Minibinder design against an Azospirillum pyridoxamine 5'-phosphate oxidase putative domain-containing protein

Target sequence: MAEPDGLQLGTGVGAAVLRFLDRSLSVNVATSDRANRPLVARAVAARASCGGERLTVLLDGRANAELVAAVADTGRLAVVFSEPSTHRSLQVKGDGAVVTAPTAEEAALAGPYLDGFIAELTGIGFTEPFIRAVMTCDPVDLVALHVRPATVFDQTPGPKAGEPVPA

Starting binder sequence: MIKLEDFKRRLKKKNESLSIRLLRLFKAVVDDVSFPKRTEKEKKKNIKEVIKQVEKKIKRVKKAHKDIDEEELIAFLMI

In silico complex, binder last:
């Protein structure tokens, strides 16, 4: 039964959502394993493609080996995007997520994404050396997670947190 | 606009533990992937597990970068 809360992204996902996702944002991912143990990680880059029907997230597969294995095993994935300066946040959730080695094109996303993220965080007072220290990932360790977005939720702190976002 | 100085002020409040602050940052993500219909006991268990994972990541970063500003690192987790 389709529940009204965050049911799905249709073809032509709202342009405002796609524009928000096209920025360098804070990206956190979560999954659960078959025992329903939660696993969380910060990603180093993300990209929506195929008109919003595909979401790709890059993360450090060596540092997050358990999370990567759980995604491969269960297909569960939630991704939270947050604008650092406002805490405006969206959660994109899907099942059937898959793990791959990144293509060269996908791996190339990480540098520009980090540059944009540095610009966002330095604008609110973080230092560039700090950001590079916590965000750098050896390219050979990158893993790509892919999911078709099924639901989008507003996760901005406040009274609307957890509500579905209309298409 | 929310600034790093605002995050640091929140961290200095005497009555908040690191665990409570991490709970606020990751609650929505944890609840969503842990399947619907969790008992309150199961939610608390999941939150404790996530906090443990984040504390381990903090230790790893501090070991690799001994000069890192811990207040800045913890504030970063609020993003």
């Amino acid at each position: 039964m389709a529940e009204p809360d965050g049911l799905q992204l249709g073809t032509g996902v709202g342009a405002a959502v796609l524009r928000f996702l096209d920025r360098s944002l804070s990206v956190n991912v979560a999954t659960s394993d078959r025992a329903n143990r939660p696993l969380v990680a910060r990603a180093v880059a993300a990209r929506a493609s195929c008109g919003g029907e595909r979401l790709t997230v890059l993360l450090d597969g060596r540092a997050n080996a358990e999370l990567v294995a759980a995604v491969a095993d269960t297909g569960r994935l939630a991704v939270v995007f947050s604008e650092p300066s406002t805490h405006r946040s969206l959660q994109v959730k899907g099942d059937g997520a898959v793990v791959t080695a990144p293509t060269a094109e996908e791996a190339a996303l990480a540098g520009p994404y980090l540059d944009g993220f540095i610009a966002e965080l330095t604008g609110i007072g973080f230092t560039e050396p700090f950001i590079r220290a916590v965000m750098t990932c050896d390219p050979v360790d990158l893993v790509a997670l892919h999911v078709r977005p099924a639901t989008v939720f507003d996760q901005t702190p406040g009274p609307k947190a957890g509500e579905p976002v209309p298409a | 606009m929310i600034k790093l100085e605002d995050f640091k002020r929140r961290l200095k409040k005497k009555n908040e533990s690191l665990s409570i602050r991490l709970l606020r940052l990751f609650k929505a993500v944890v609840d969503d992937v842990s399947f619907p219909k969790r008992t309150e006991k199961e939610k608390k268990k999941n939150i404790k597990e996530v906090i443990k994972q984040v504390e381990k990541k903090i230790k790893r970063v501090k070991k690799a970068h001994k000069d890192i500003d811990e207040e800045e690192l913890i504030a970063f987790l609020m993003i």

All structures and binding effects described here are computed predictions, not experimental findings.

The first variant adds E72A and I79L to the starting binder, which serves as the template, and predicted binding is about the same. A72 still touches target F130 but gives up the contact with F126 and the hydrogen bonds to T127. L79 keeps the isoleucine's partners, adds target L121 and forms a backbone hydrogen bond to N28. The changes may offset each other, and neither is kept.

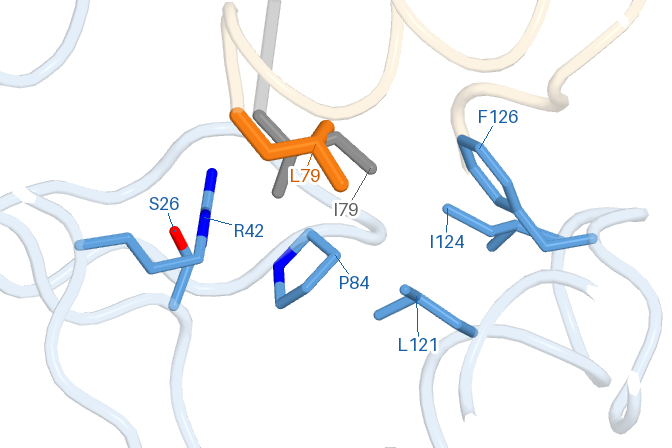
I79L near target S26, P84, L121 and F126, with the old side chain in gray, the new one in orange and target residues in blue. Each close-up shows one of several predicted models, with close polar atoms joined by dashes; the text counts only contacts that most of the models share.

V29I with V33A leaves the modelled interaction essentially unchanged. In the binder's second helix, I29 lies against target A30 and V80 as the valine does, and also reaches N28. The shorter A33 loses its contact with target A30. One side chain grows as its neighbor shrinks, so their separate effects cannot be read here.

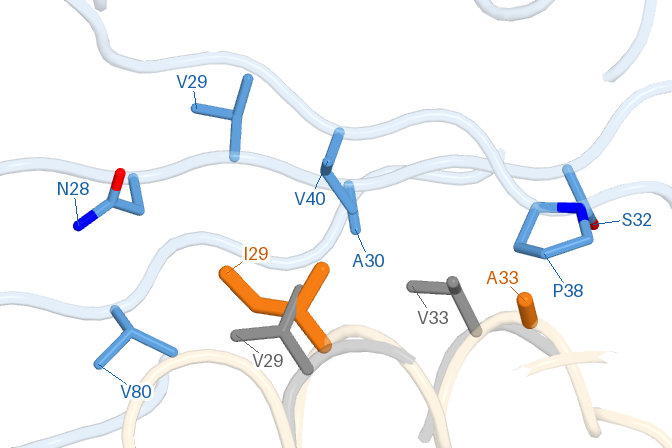
V29I and V33A beside target N28, A30 and V80.

Combining A28V and F76L brings no clear predicted gain or loss. V28 rests against target Q155 and hydrogen bonds to Q91 through its backbone. F76, in the binder's fourth helix, sits among target F117, L121, F126, F130, V134 and M135. Leucine no longer reaches L121 or M135, but may preserve enough of this hydrophobic packing.

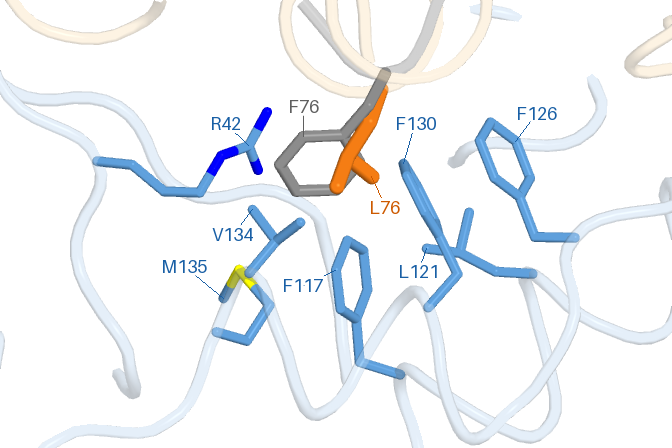
F76L among target F117, L121, F126, F130, V134 and M135.

R24Y is not expected to alter affinity appreciably. The binder's arginine has no lasting contact with the target, while the tyrosine meets target P157. Aromatic rings often pair well with proline, but this contact appears to add little.

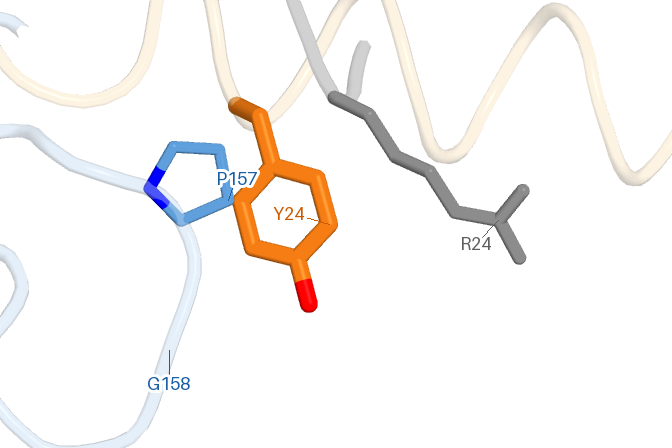
R24Y near target P157 and G158, with the old binder superposed on the new pose.

With M1Q and V33Y, predicted binding again matches the template. Q1 touches target S85 and I124 just as the methionine does. Y33 extends from target A30 to T31 and A78, so there seems to be room for a ring, though the pair brings no evident benefit.

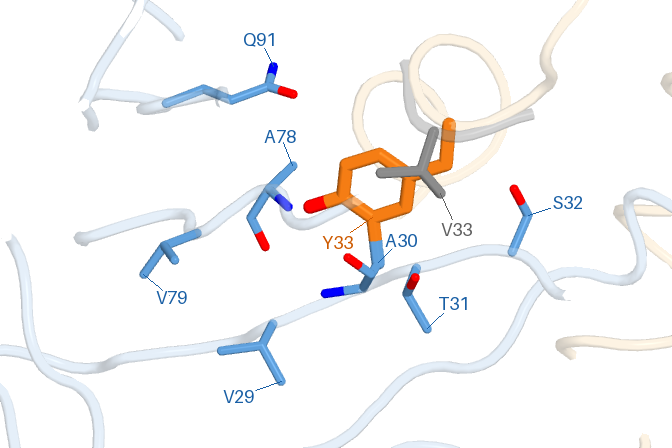
V33Y beside target A30, T31 and A78.

The modelled interaction also holds steady with L4V and V30I. V4 retains the main-chain hydrogen bond to target I124 and the contacts with G125 and F126. Neither valine nor isoleucine at binder position 30 engages the target consistently, so these conservative mutations change little at the interface.

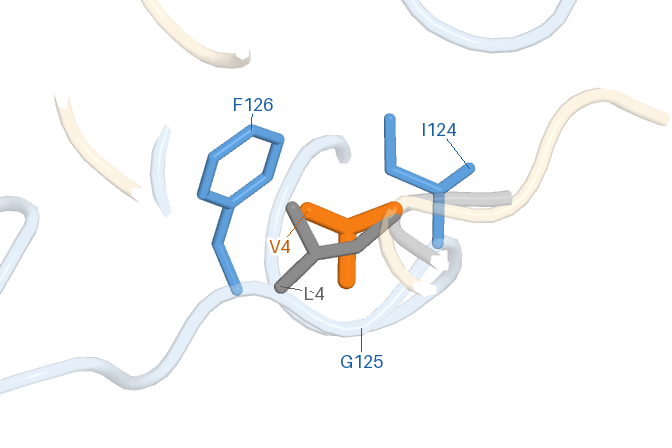
L4V next to target I124, G125 and F126.

V29M together with E72H has no notable effect on predicted binding. The longer M29 adds target N28 and V29 to its contacts. H72 stays against target F126 and F130 but lacks the glutamate's hydrogen bonds to T127. Other contacts shift in both directions, and the starting binder remains the template.

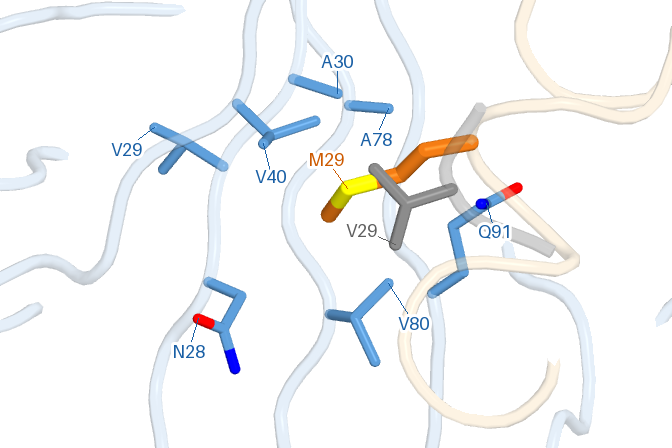
V29M near target N28, V29, A30 and V80.

L25K with D32A gives a predicted gain. Binder position 25 goes from no stable contact to grazing target N28. A32 loses the aspartate's contact and hydrogen bond with target Q91 but keeps its backbone bond to K93. Nearby, binder V30 now meets target P38, and the backbone of binder F35 bonds to N36. Removing a carboxylate that is costly to desolvate may let the helix settle closer, although the two mutations are not tested separately. Both are carried into the new template.

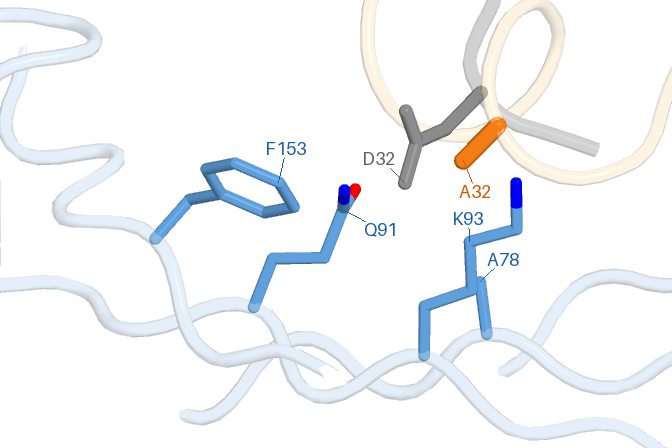
D32A beside target Q91 and K93.

N46I, in the binder's third helix, is expected to reduce affinity. Isoleucine touches target P38 as asparagine does, but binder F35 loses its backbone bond to target N36, and binder E49 no longer lies against R37. A branched, nonpolar side chain may fit poorly beside this polar stretch. The template keeps N46.

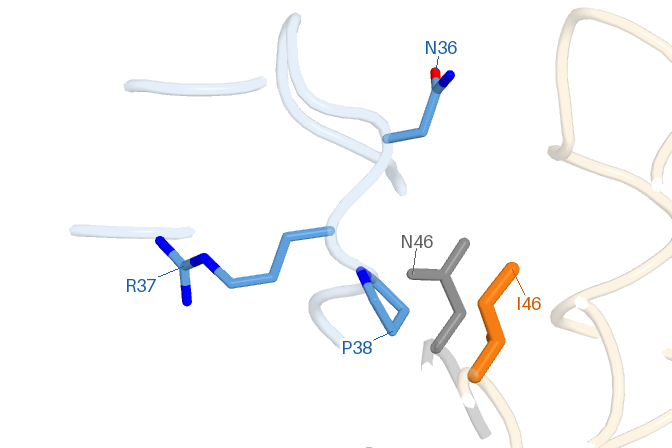
N46I next to target N36, R37 and P38.

F7L leaves predicted binding where it is. The phenylalanine in the binder's first helix leans on target H87, whereas leucine only brushes H87 and F126. Binder I2 picks up a contact with target S85. The ring at position 7 appears dispensable.

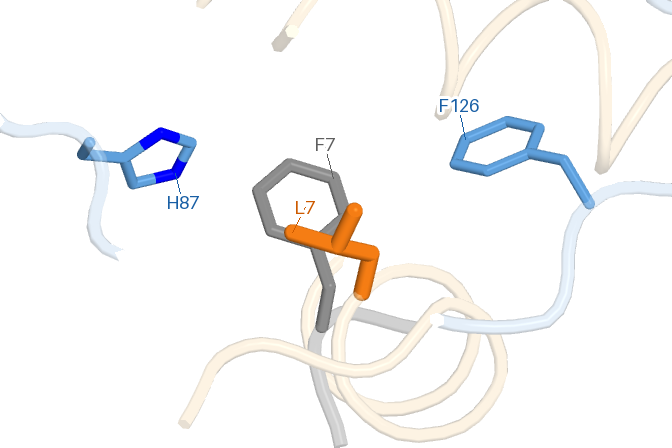
F7L near target H87 and F126.

Pairing F7I with F76L produces a similar modelled interaction to the template's. I7 has no persistent target contact. L76 keeps target R42, F117, F126 and F130 while losing L121, V134 and M135. This again suggests that a medium-sized hydrophobic side chain can serve at position 76.

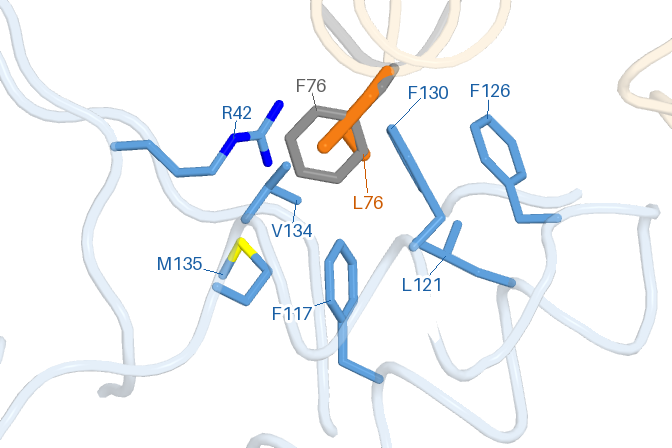
F76L near target R42, F117, F126 and F130.

L4Q and K57R together are neutral for predicted affinity. Q4 keeps the leucine's contacts and adds a hydrogen bond to the backbone of target G125. R57 still bonds to the backbone of target V40 but loses the lysine's bond to N64. The main-chain link from position 4 to target I124 persists with leucine, valine and glutamine alike.

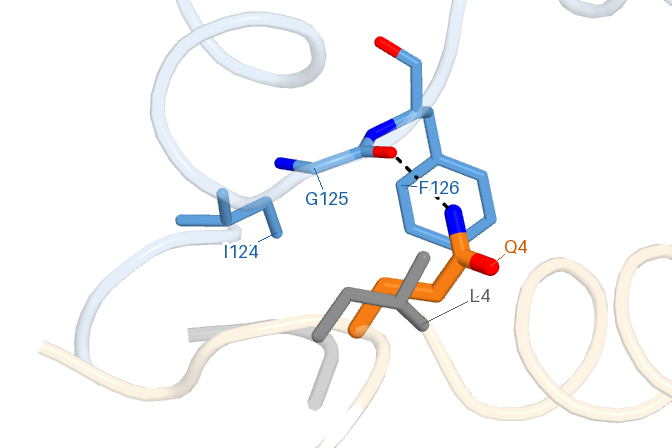
L4Q beside target I124, G125 and F126.

With Q53N and F76A, the modelled interaction gets much weaker. Binder Q53 hydrogen bonds to the backbone of target P38 and V40, and the shorter asparagine loses these bonds and only skims P38. A76 keeps its backbone bond to target R42, but of the hydrophobic cluster it touches only F126 and F130. Alanine probably leaves a gap that leucine largely fills. Either mutation, or both, could account for the drop, and neither is kept.

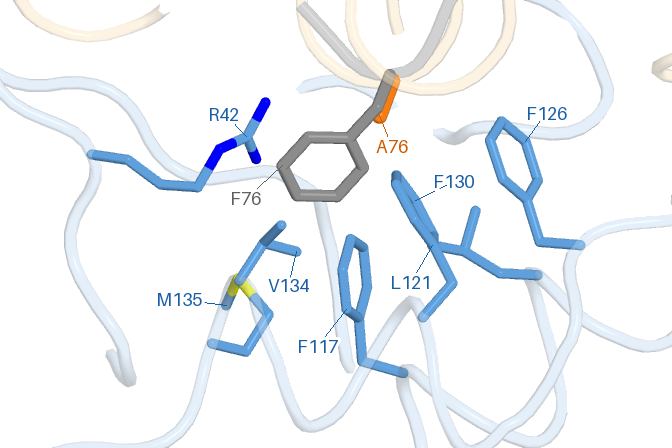
F76A among target F117, L121, F126, F130, V134 and M135.

Predicted binding is weaker with E72Q and I79N. Q72 preserves the glutamate's contacts, including the bond to the backbone of target T127. At the binder's C-terminus, N79 loses the backbone bond to target S26 and the packing against P84 and F126, leaving only glancing contacts. The N-terminus also loosens, as binder M1 leaves target I124 and binder I2 loses its main-chain bond to S85. A polar amide in this largely nonpolar spot is the likelier cause, though it is not tested alone. The template stands.

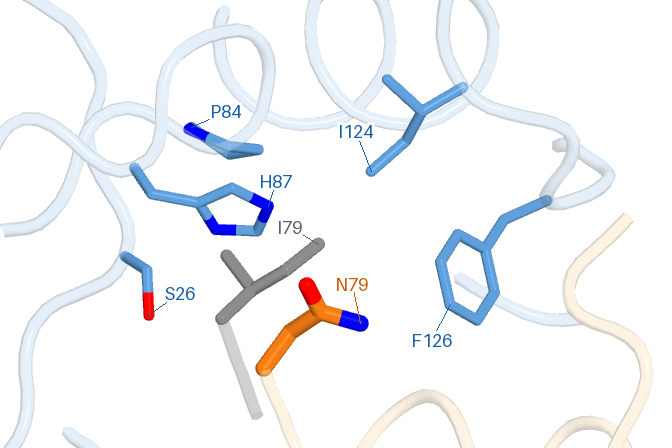
I79N near target S26, P84 and F126.

N46Q is expected to enhance affinity. Glutamine keeps the contact with target P38 and adds a hydrogen bond to the backbone of target N36. Its extra methylene plausibly brings the amide within reach, allowing a bond that neither asparagine nor isoleucine makes here. In the second helix, binder V29 gains a backbone bond to target Q91, and binder V33 reaches L77. N46Q joins the template.

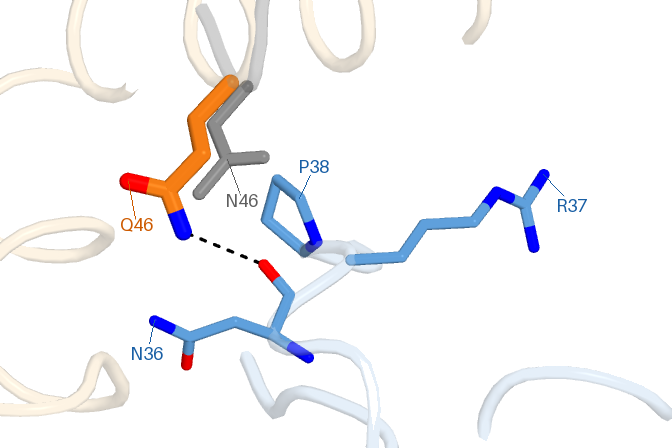
N46Q next to target N36, R37 and P38.

V33A on its own gives a predicted loss. In this template, binder V33 nestles against target A30, T31, L77 and A78 and bonds to S32 through its backbone, while alanine just grazes S32. Binder V29 also loses its hold on target V80 and Q91, and binder V30 leaves P38. The same mutation is tolerated earlier alongside V29I, when V33 touches only A30, so the valine may matter more once the helix is seated this way. V33 is retained.

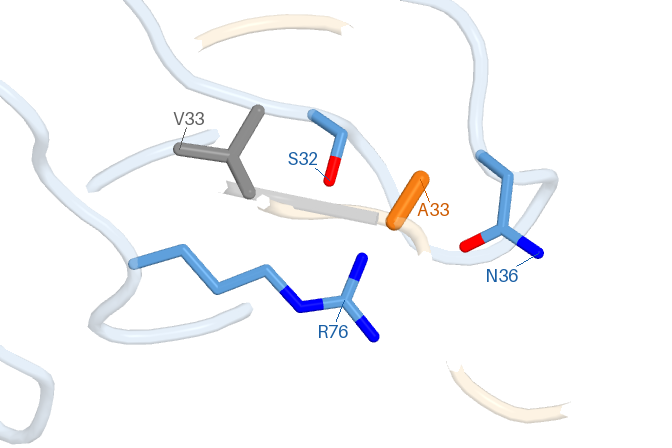
V33A near target S32, N36 and R76, with the old binder superposed on the new pose.

The best design carries L25K, D32A and N46Q. Its predicted binding is far stronger than the starting binder's, and its interface is modelled with confidence.

Final binder sequence: MIKLEDFKRRLKKKNESLSIRLLRKFKAVVDAVSFPKRTEKEKKKQIKEVIKQVEKKIKRVKKAHKDIDEEELIAFLMI

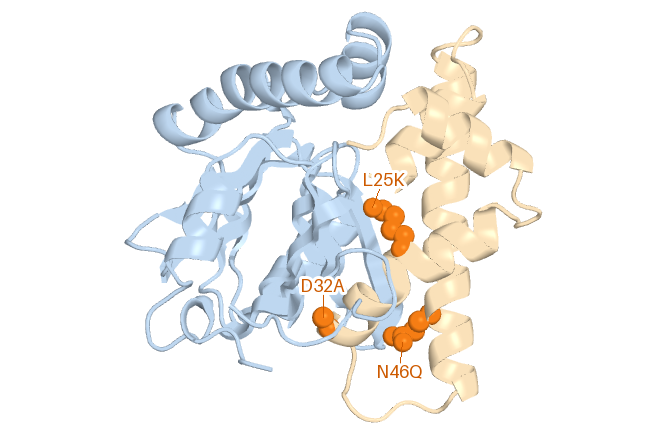
The final complex, with the target in pale blue, the binder in pale orange and the side chains that differ from the start as orange spheres.

The predictions favor a binder that covers two nonpolar areas of the target. The cluster around target F117, F126 and F130 takes phenylalanine or leucine at binder position 76, with isoleucine or leucine at 79 beside target P84 and F126. The strand surface around target A30, A78 and V80 is covered by binder positions 29 and 33, where valine suits both. Alanine at 32 and lysine at 25 are favored as a pair.

Along target N36 to V40, the predictions favor polar side chains long enough to reach the backbone, as binder Q46, Q53 and K57 do, while binder E49 forms a salt bridge with target R37. Binder positions 2 and 4 attach through main-chain bonds to target S85 and I124, and positions 1, 4, 7, 24 and 72 tolerate the replacements tried. The changes to avoid are isoleucine at 46, alanine at 33 once that position is well packed, and, on evidence from paired mutations only, asparagine at 53 or 79 and alanine at 76.